Interviewer: The target is a sulfurtransferase TusA family protein from Pseudomonadota: MPEEKIVDARDTFCPGPLMELISFMKRAEIGDQLELLSTDEGSANDVPEWISKVGHELVSNEKIDDVWHIKVRKAK

The starting nanobody, numbered sequentially along its chain, is: QVQLVESGGGLVQVGGSLRLSCVVSGSVSDLDYVGWYRQAPGKRREMVADILSTGRIYYAGSVKGRFTISRDNAKKTSYLQMNNVKPEDTGVYYCRLIDDDIYWGQGTQVTVSS

Modelled complex:
Amino acid sequence: MPEEKIVDARDTFCPGPLMELISFMKRAEIGDQLELLSTDEGSANDVPEWISKVGHELVSNEKIDDVWHIKVRKAK
Amino acid sequence: QVQLVESGGGLVQVGGSLRLSCVVSGSVSDLDYVGWYRQAPGKRREMVADILSTGRIYYAGSVKGRFTISRDNAKKTSYLQMNNVKPEDTGVYYCRLIDDDIYWGQGTQVTVSS
Repeated sequence: MPEEKIVDARDTFCPGPLMELISFMKRAEIGDQLELLSTDEGSANDVPEWISKVGHELVSNEKIDDVWHIKVRKAK
Repeated sequence: QVQLVESGGGLVQVGGSLRLSCVVSGSVSDLDYVGWYRQAPGKRREMVADILSTGRIYYAGSVKGRFTISRDNAKKTSYLQMNNVKPEDTGVYYCRLIDDDIYWGQGTQVTVSS
């Protein structure tokens, strides 16, 4: 079954949250979902851009209580 | 295989200038996510300057106004221009690239002398 994991990168600054996400993505299997938590505004743009460049799936990108929740799914 | 090779480090006097270069080789898509980090003895590695895909540039507060990051995509090279250097700028400088993965160079030593 696909796994879902939270990547808590609150308290880091760009590109820290993206780098954390990449590290978790390397260990994930195709179909797994990762939810990045970031308080850095830059993540809302850089993470979707990186996901698109590599060919993964952006599931959702929402700001909830001043925290960006960016869900992605490993596609390759 | 992707390799990052820094150069341009060395001894520089306080108030002087130095230009670091990072040549990227191997199968890379672009230099959209390139940055420079440094590590002083006994301290953890810290971000100095970063360029992201949107063209935004971030500088550490301690170097803002003195250092400038740039890149030349045709030459697959990133640069860090260090002006008005201070003793606290001493350390090993690393370039970092984010492509499909995170890639680091081996580092180049910068020593600021009075």

Designer: All structures and outcomes here are computed predictions, not measurements.

Interviewer: What does the binder substitution D99Y do?

Designer: Asp99, in CDR3, forms a salt bridge with target Lys53, and its backbone hydrogen-bonds to target Trp50. The predicted effect is neutral, so the starting sequence remains the working design. Tyr99 keeps the backbone bond and rests against the lysine, while binder Asp32 takes over the salt bridge, which may compensate.

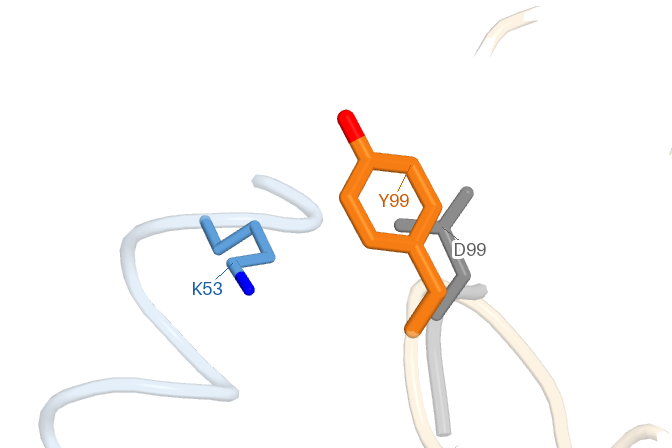
D99Y beside target Lys53, with the old side chain gray, the new one orange and the target blue. Here and below, any dashes link polar atoms that lie close in one sampled model; some don't hold up in repeat predictions, and the text doesn't count them.

Interviewer: What about L52F, I98W and D101W together?

Designer: Leu52 in CDR2 touches target Cys14 and Asp46. In CDR3, Ile98 meets target Met19 and Asp101 pairs with target Lys26. The variant ranks far lower and is dropped. It has no reliable predicted placement, so crowding by the three larger rings is only a guess.

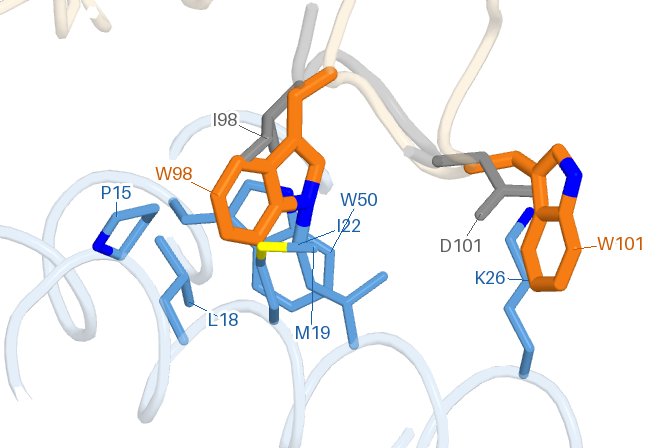
I98W and D101W with target Leu18, Met19, Ile22 and Lys26.

Interviewer: And D50M alone?

Designer: Asp50, in CDR2, lies against target Pro15. The predicted effect is negative, so aspartate stays. Methionine keeps that contact, but binder Tyr33 loses its hydrogen bond to the backbone of target Trp50, suggesting that the longer side chain disturbs its neighbor.

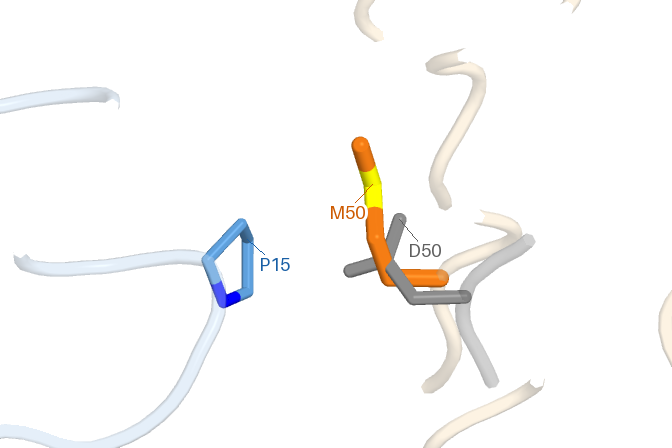
D50M beside target Pro15.

Interviewer: What happens when Y33F removes a hydroxyl?

Designer: Tyr33, in CDR1, packs against target Leu18 and Trp50 and hydrogen-bonds to the target backbone at Asp46 and Trp50. The variant ranks higher and becomes the working design. Phe33 gives up those bonds and settles against target Leu18, Asp46 and Glu49. The ring's fit probably matters more than the hydroxyl's bonds.

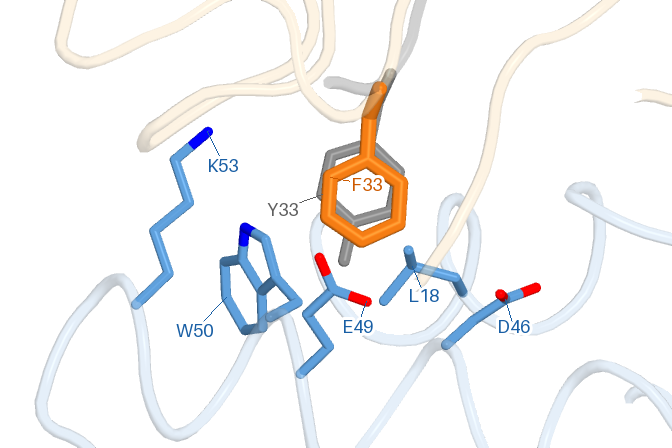
Y33F among target Leu18, Asp46, Glu49 and Trp50.

Interviewer: How does S53W fare?

Designer: The binder's Ser53, in CDR2, nestles against target Asn45, Asp46 and Glu49, bonding to that aspartate through both backbone and side chain. The predicted effect is strongly negative, and serine stays. Tryptophan touches only target Glu49 and loses both bonds, probably because it is too bulky to let the loop approach the helix.

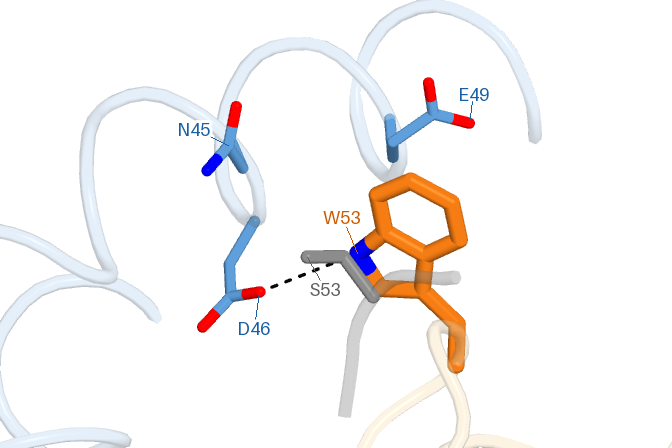
S53W with target Asn45, Asp46 and Glu49.

Interviewer: What comes of combining D30S, S53G, T54G and Y58E?

Designer: Asp30 in CDR1 pairs with target Lys53. In CDR2, Ser53 bonds to target Asp46, Thr54 grazes target Glu49 and Tyr58 touches target Cys14. This combination ranks higher, and all four are carried forward. Ser30 hydrogen-bonds to the lysine, Glu58 still meets the cysteine, and the backbones of Gly53 and Gly54 bond to target Asp46 and Glu49 respectively. Glycines may let the loop hug the helix, though this trial isolates no substitution.

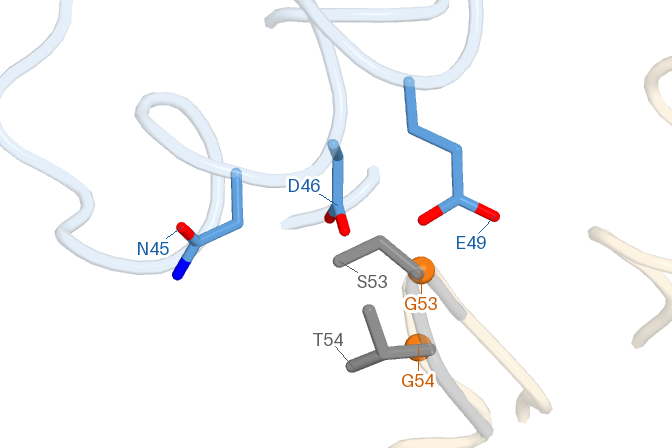
S53G and T54G with target Asn45, Asp46 and Glu49.

Interviewer: And D32Q, F33R and D100M?

Designer: In CDR1, Asp32 sits near the like-charged target Glu49, and Phe33 covers target Leu18, Asp46 and Glu49. Asp100 in CDR3 brushes target Ile22, Trp50 and Val54. The set ranks far lower and is discarded. Gln32 bonds to target Glu49, Met100 reaches target Val54, and Arg33 forms salt bridges with both target acids. However, Arg33 also approaches the positive target Lys53, binder Gly54 loses its bond, and binder Arg56 loses its salt bridge to target Asp46. The new charge pairs may come at the expense of better interactions.

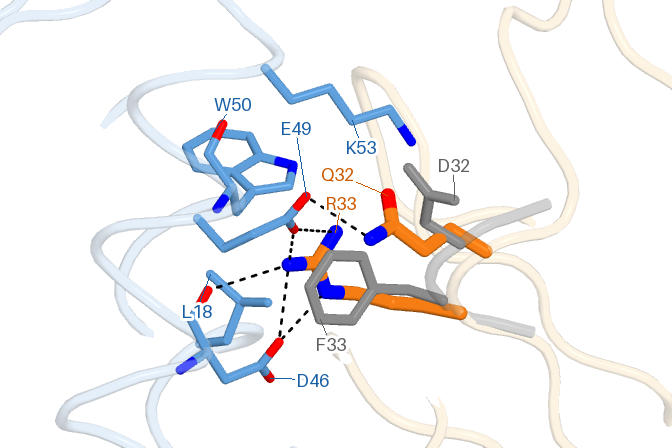
F33R and D32Q with target Leu18, Asp46, Glu49 and Lys53.

Interviewer: Suppose S30D, F33Y and G53S restore three starting residues.

Designer: Ser30 bonds to target Lys53, Phe33 lies on its patch by target Leu18, and Gly53 bonds to target Asp46. The ranking is essentially unchanged, so the working design stands. Asp30 regains its salt bridge, Ser53 its side-chain bond, and Tyr33 bonds to target Glu49 and the target Asp46 backbone. Since this variant differs from the start only by T54G and Y58E, that pair probably supplies a gain of its own.

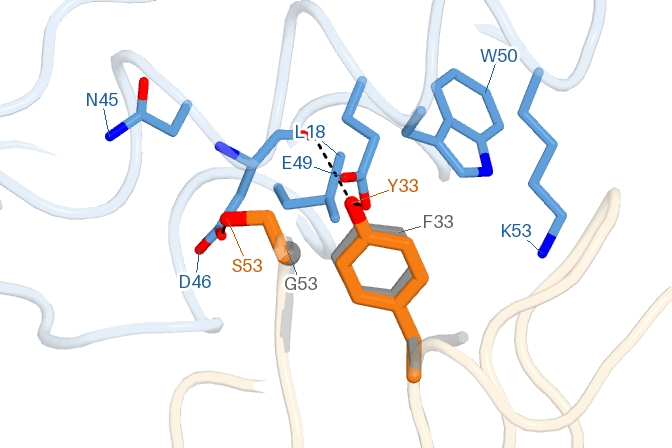
F33Y and G53S with target Leu18, Asn45, Asp46 and Glu49.

Interviewer: What if F33Y comes with L52R, G53A and D101E?

Designer: Phe33 and Gly53 have those same contacts, Leu52 covers target Cys14 and Pro15, and Asp101 pairs with target Lys26. Here the predicted effect is strongly negative, and nothing is kept. Tyr33 bonds as in the previous trial and Ala53 touches target Asp46, but Arg52 leaves the proline, Glu101 keeps its salt bridge without the packing, and binder Gly54 loses its bond. A disturbed CDR2 is a plausible cause.

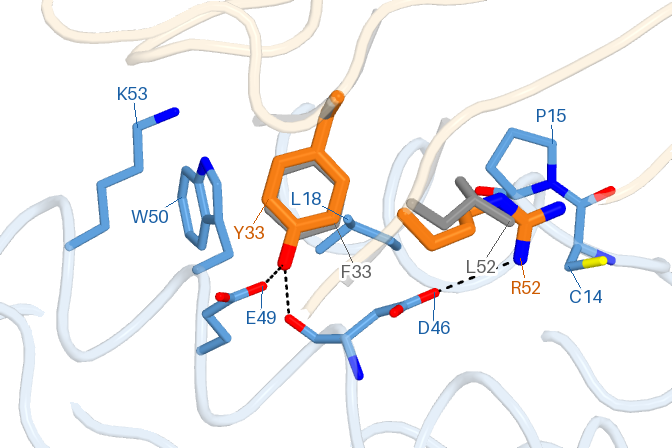
F33Y and L52R with target Cys14, Pro15, Asp46 and Glu49.

Interviewer: How about S29Q, D100E and D101W?

Designer: Ser29 in CDR1 just reaches target Lys53, Asp100 skims target Ile22, Trp50 and Val54, and Asp101 pairs with target Lys26. The predicted effect is positive, and all three enter the working design. Gln29 lies along target Lys53 and bonds to its backbone, while Glu100 stays peripheral. Trp101 trades the salt bridge for packing against target Ile22, Met25 and Lys26. Covering that largely nonpolar surface probably helps, though the credit cannot be divided.

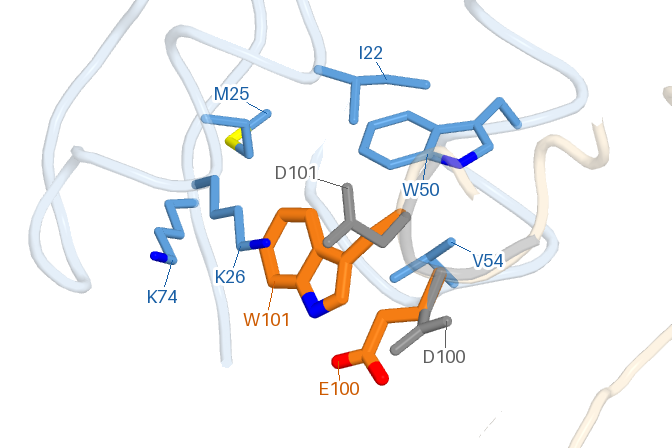
D101W and D100E with target Ile22, Met25, Lys26 and Val54.

Interviewer: What do F33K, G54K, D99F and W101Y do?

Designer: Phe33 and Trp101 cover the patches around target Leu18 and Ile22, while the backbones of Gly54 and Asp99 bond to target Glu49 and Trp50. Ranking far lower, this variant is set aside. Its position on the target is too uncertain to read contacts from, though placing lysine's charge in the phenyl ring's site could be costly.

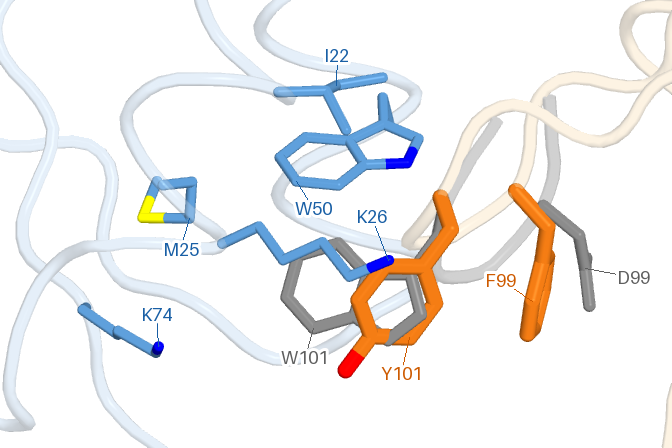
W101Y and D99F, laid onto the earlier design's pose, with target Ile22, Met25, Lys26 and Trp50.

Interviewer: And F33V by itself?

Designer: Phe33 spans target Leu18, Asp46 and Glu49. The predicted effect is large and negative, so phenylalanine stays. Valine makes no lasting target contact, both CDR2 glycines lose their bonds, and binder Trp101 loses target Met25. Being hydrophobic seems insufficient here without the ring's reach.

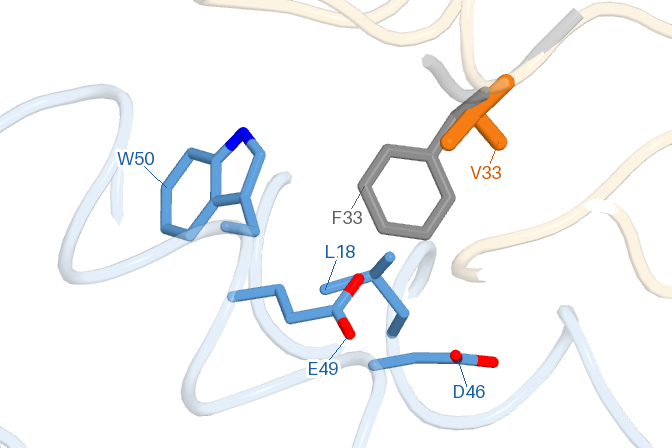
F33V among target Leu18, Asp46, Glu49 and Trp50.

Interviewer: Where do D32N, L52N and D99F lead?

Designer: Asp32 is near target Glu49, Leu52 rests on target Cys14 and Pro15, and Asp99 bonds to target Trp50. The result ranks far lower and is not adopted. Asn32 removes the charge repulsion but hardly contacts the target, and Phe99 keeps the backbone bond. Asn52 loses the proline, while binder Gln29 and Trp101 lose target Lys53 and Ile22 respectively. The lost packing may outweigh new contacts elsewhere in CDR3.

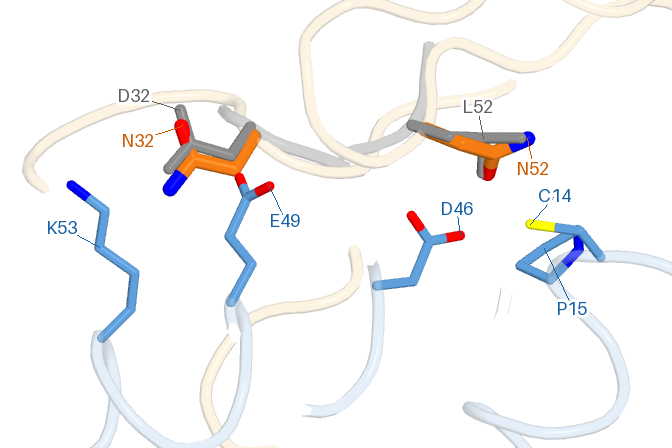
L52N and D32N with target Cys14, Pro15, Glu49 and Lys53.

Interviewer: What about F33Y, R56E, W101N and I102M?

Designer: Phe33 sits by target Leu18, and Arg56 in CDR2 pairs with target Asp46. In CDR3, Trp101 covers target Ile22, Met25 and Lys26, and Ile102 touches target Met19 and Ile22. The predicted effect is strongly negative, leaving the working design unchanged. Tyr33 bonds to target Glu49, but Glu56 has no steady partner, Asn101 only grazes the lysine, and Met102 loses target Ile22. Charge reversal near an acid and reduced nonpolar coverage probably both contribute.

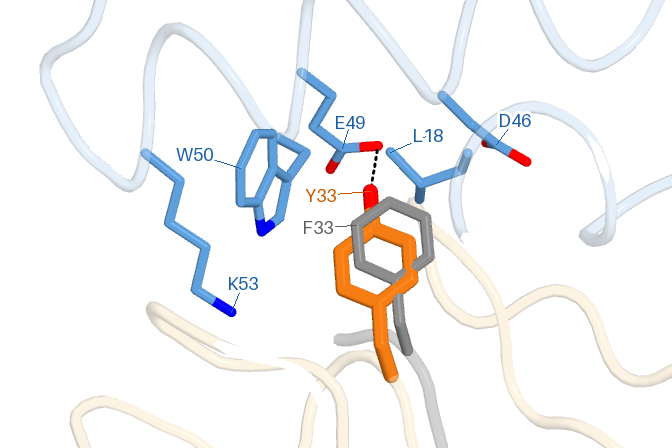
F33Y with target Leu18, Asp46, Glu49 and Trp50.

Interviewer: How do D32S, F33T and R56I compare?

Designer: All three positions face the target's acidic stretch: Asp32 near Glu49, Arg56 paired with Asp46, and Phe33 against both. The variant ranks far lower and is dropped. No dependable complex is predicted, but losing both the ring and the salt bridge could outweigh any relief of repulsion.

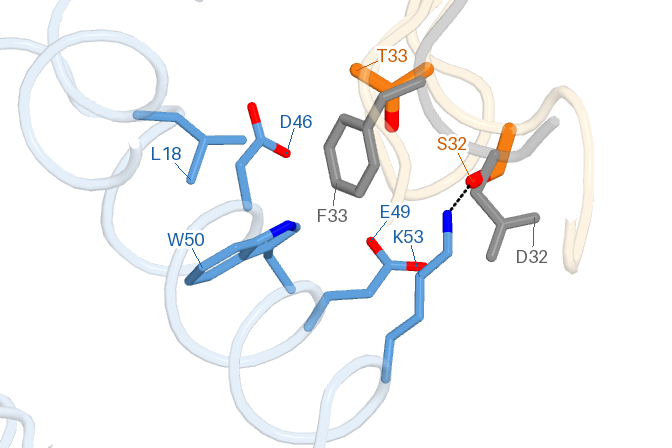
F33T and D32S with target Leu18, Asp46 and Glu49.

Interviewer: And L52I, G53D, E58D and I98T?

Designer: Leu52 covers target Cys14 and Pro15, Gly53 bonds to target Asp46, Glu58 brushes the cysteine, and Ile98 lies against target Leu18 and Met19. A large negative predicted effect rules out the set. The binder's placement is unresolved, so contacts cannot explain it. An added acid beside target Asp46 and a polar residue on a nonpolar patch are both suspects.

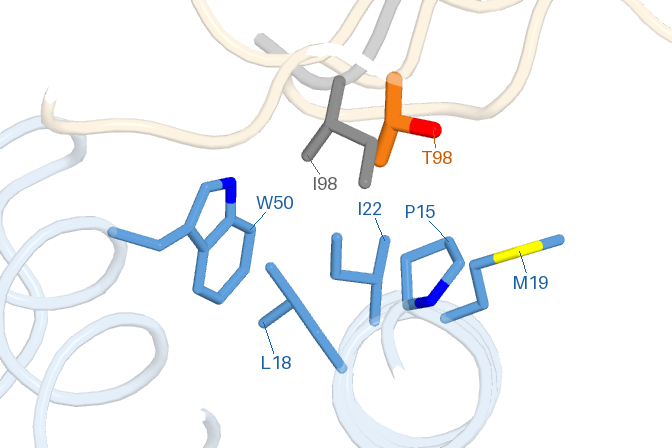
I98T with target Pro15, Leu18, Met19 and Ile22.

Interviewer: What does I98Y do alone?

Designer: Ile98 sits on target Leu18 and Met19. Tyrosine ranks far lower, so isoleucine is retained. The ring adds contacts with target Pro15 and Ile22, but binder Asp50 loses that proline and binder Gln29 loses target Lys53. The extra bulk may shift the binder, gaining contacts locally while costing others.

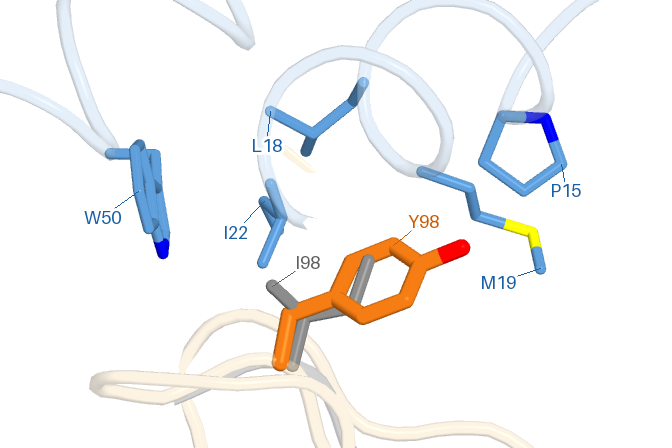
I98Y with target Pro15, Leu18, Met19 and Ile22.

Interviewer: What follows from S30P, G54L and R96K?

Designer: Ser30 now only skims target Lys53, Gly54 bonds to target Glu49, and Arg96 in CDR3 leans on target Met19. The predicted effect is strongly negative, and none is kept. Pro30's backbone bonds to the target lysine, Leu54 and Lys96 keep their partners, and binder Trp101 loses target Ile22. These modest changes do not readily explain so large a drop.

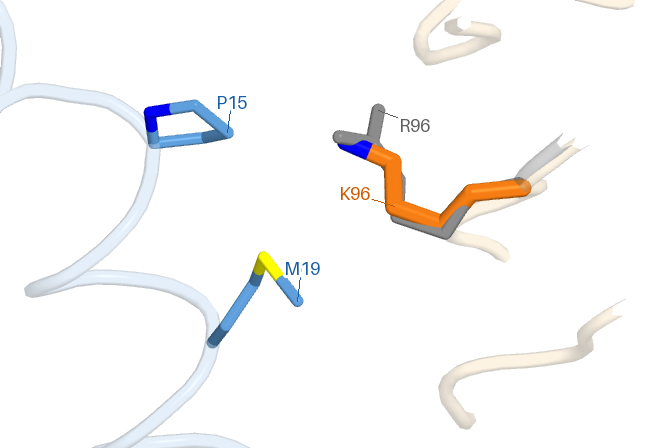
R96K beside target Pro15 and Met19.

Interviewer: And G53A, I98T, D99N and E100Y?

Designer: The backbones of Gly53 and Asp99 bond to target Asp46 and Trp50, Ile98 covers target Leu18 and Met19, and Glu100 lightly touches target Ile22, Trp50 and Val54. This variant ranks far lower, so the working design stays. There is no trustworthy pose to interpret. Both variants containing I98T fare poorly, but neither isolates it.

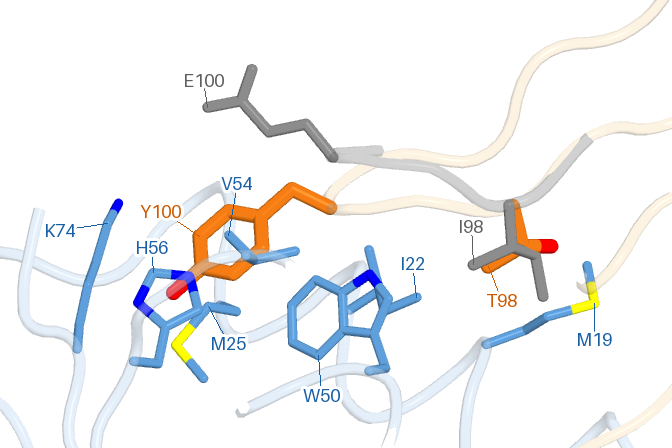
I98T and E100Y, laid onto the earlier design's pose, with target Met19, Ile22, Trp50 and Val54.

Interviewer: Which design is best overall?

Designer: The one carrying S29Q, D30S, Y33F, S53G, T54G, Y58E, D100E and D101W. It ranks far higher than the start, and its interface is predicted with confidence: QVQLVESGGGLVQVGGSLRLSCVVSGSVQSLDFVGWYRQAPGKRREMVADILGGGRIEYAGSVKGRFTISRDNAKKTSYLQMNNVKPEDTGVYYCRLIDEWIYWGQGTQVTVSS

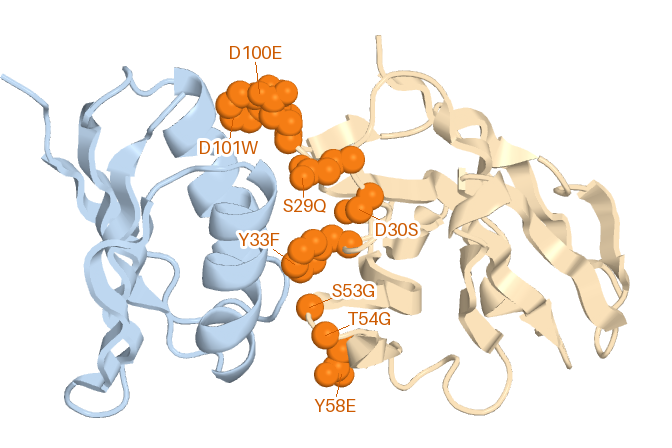
The whole final complex, with the target pale blue, the binder pale orange and side chains that differ from the start as orange spheres.

Interviewer: What does this target want from a binder?

Designer: The predictions favor an aromatic ring at binder position 33, against target Leu18, Asp46 and Glu49. Phenylalanine wins the direct comparison, although tyrosine is tolerated in one combination. In CDR2, they favor Asp50 and Leu52 by target Pro15, small residues at 53 and 54 whose backbones can reach the acidic helix, and a positive Arg56 opposite target Asp46.

In CDR3, they favor well-fitted nonpolar packing: Ile98 on target Leu18 and Met19, Ile102 on target Met19 and Ile22, and Trp101 across target Ile22, Met25 and Lys26. Binder Gln29 and the backbone of binder Asp99 add hydrogen bonds. Several of these preferences rest on grouped substitutions and are less certain.

The predictions disfavor a small or charged residue at binder position 33, bulky rings at 53 or 98, and combinations that make 52 polar or remove the positive charge at 56. Extra contacts or salt bridges are not enough to raise the ranking when the other loops lose their hold on the target.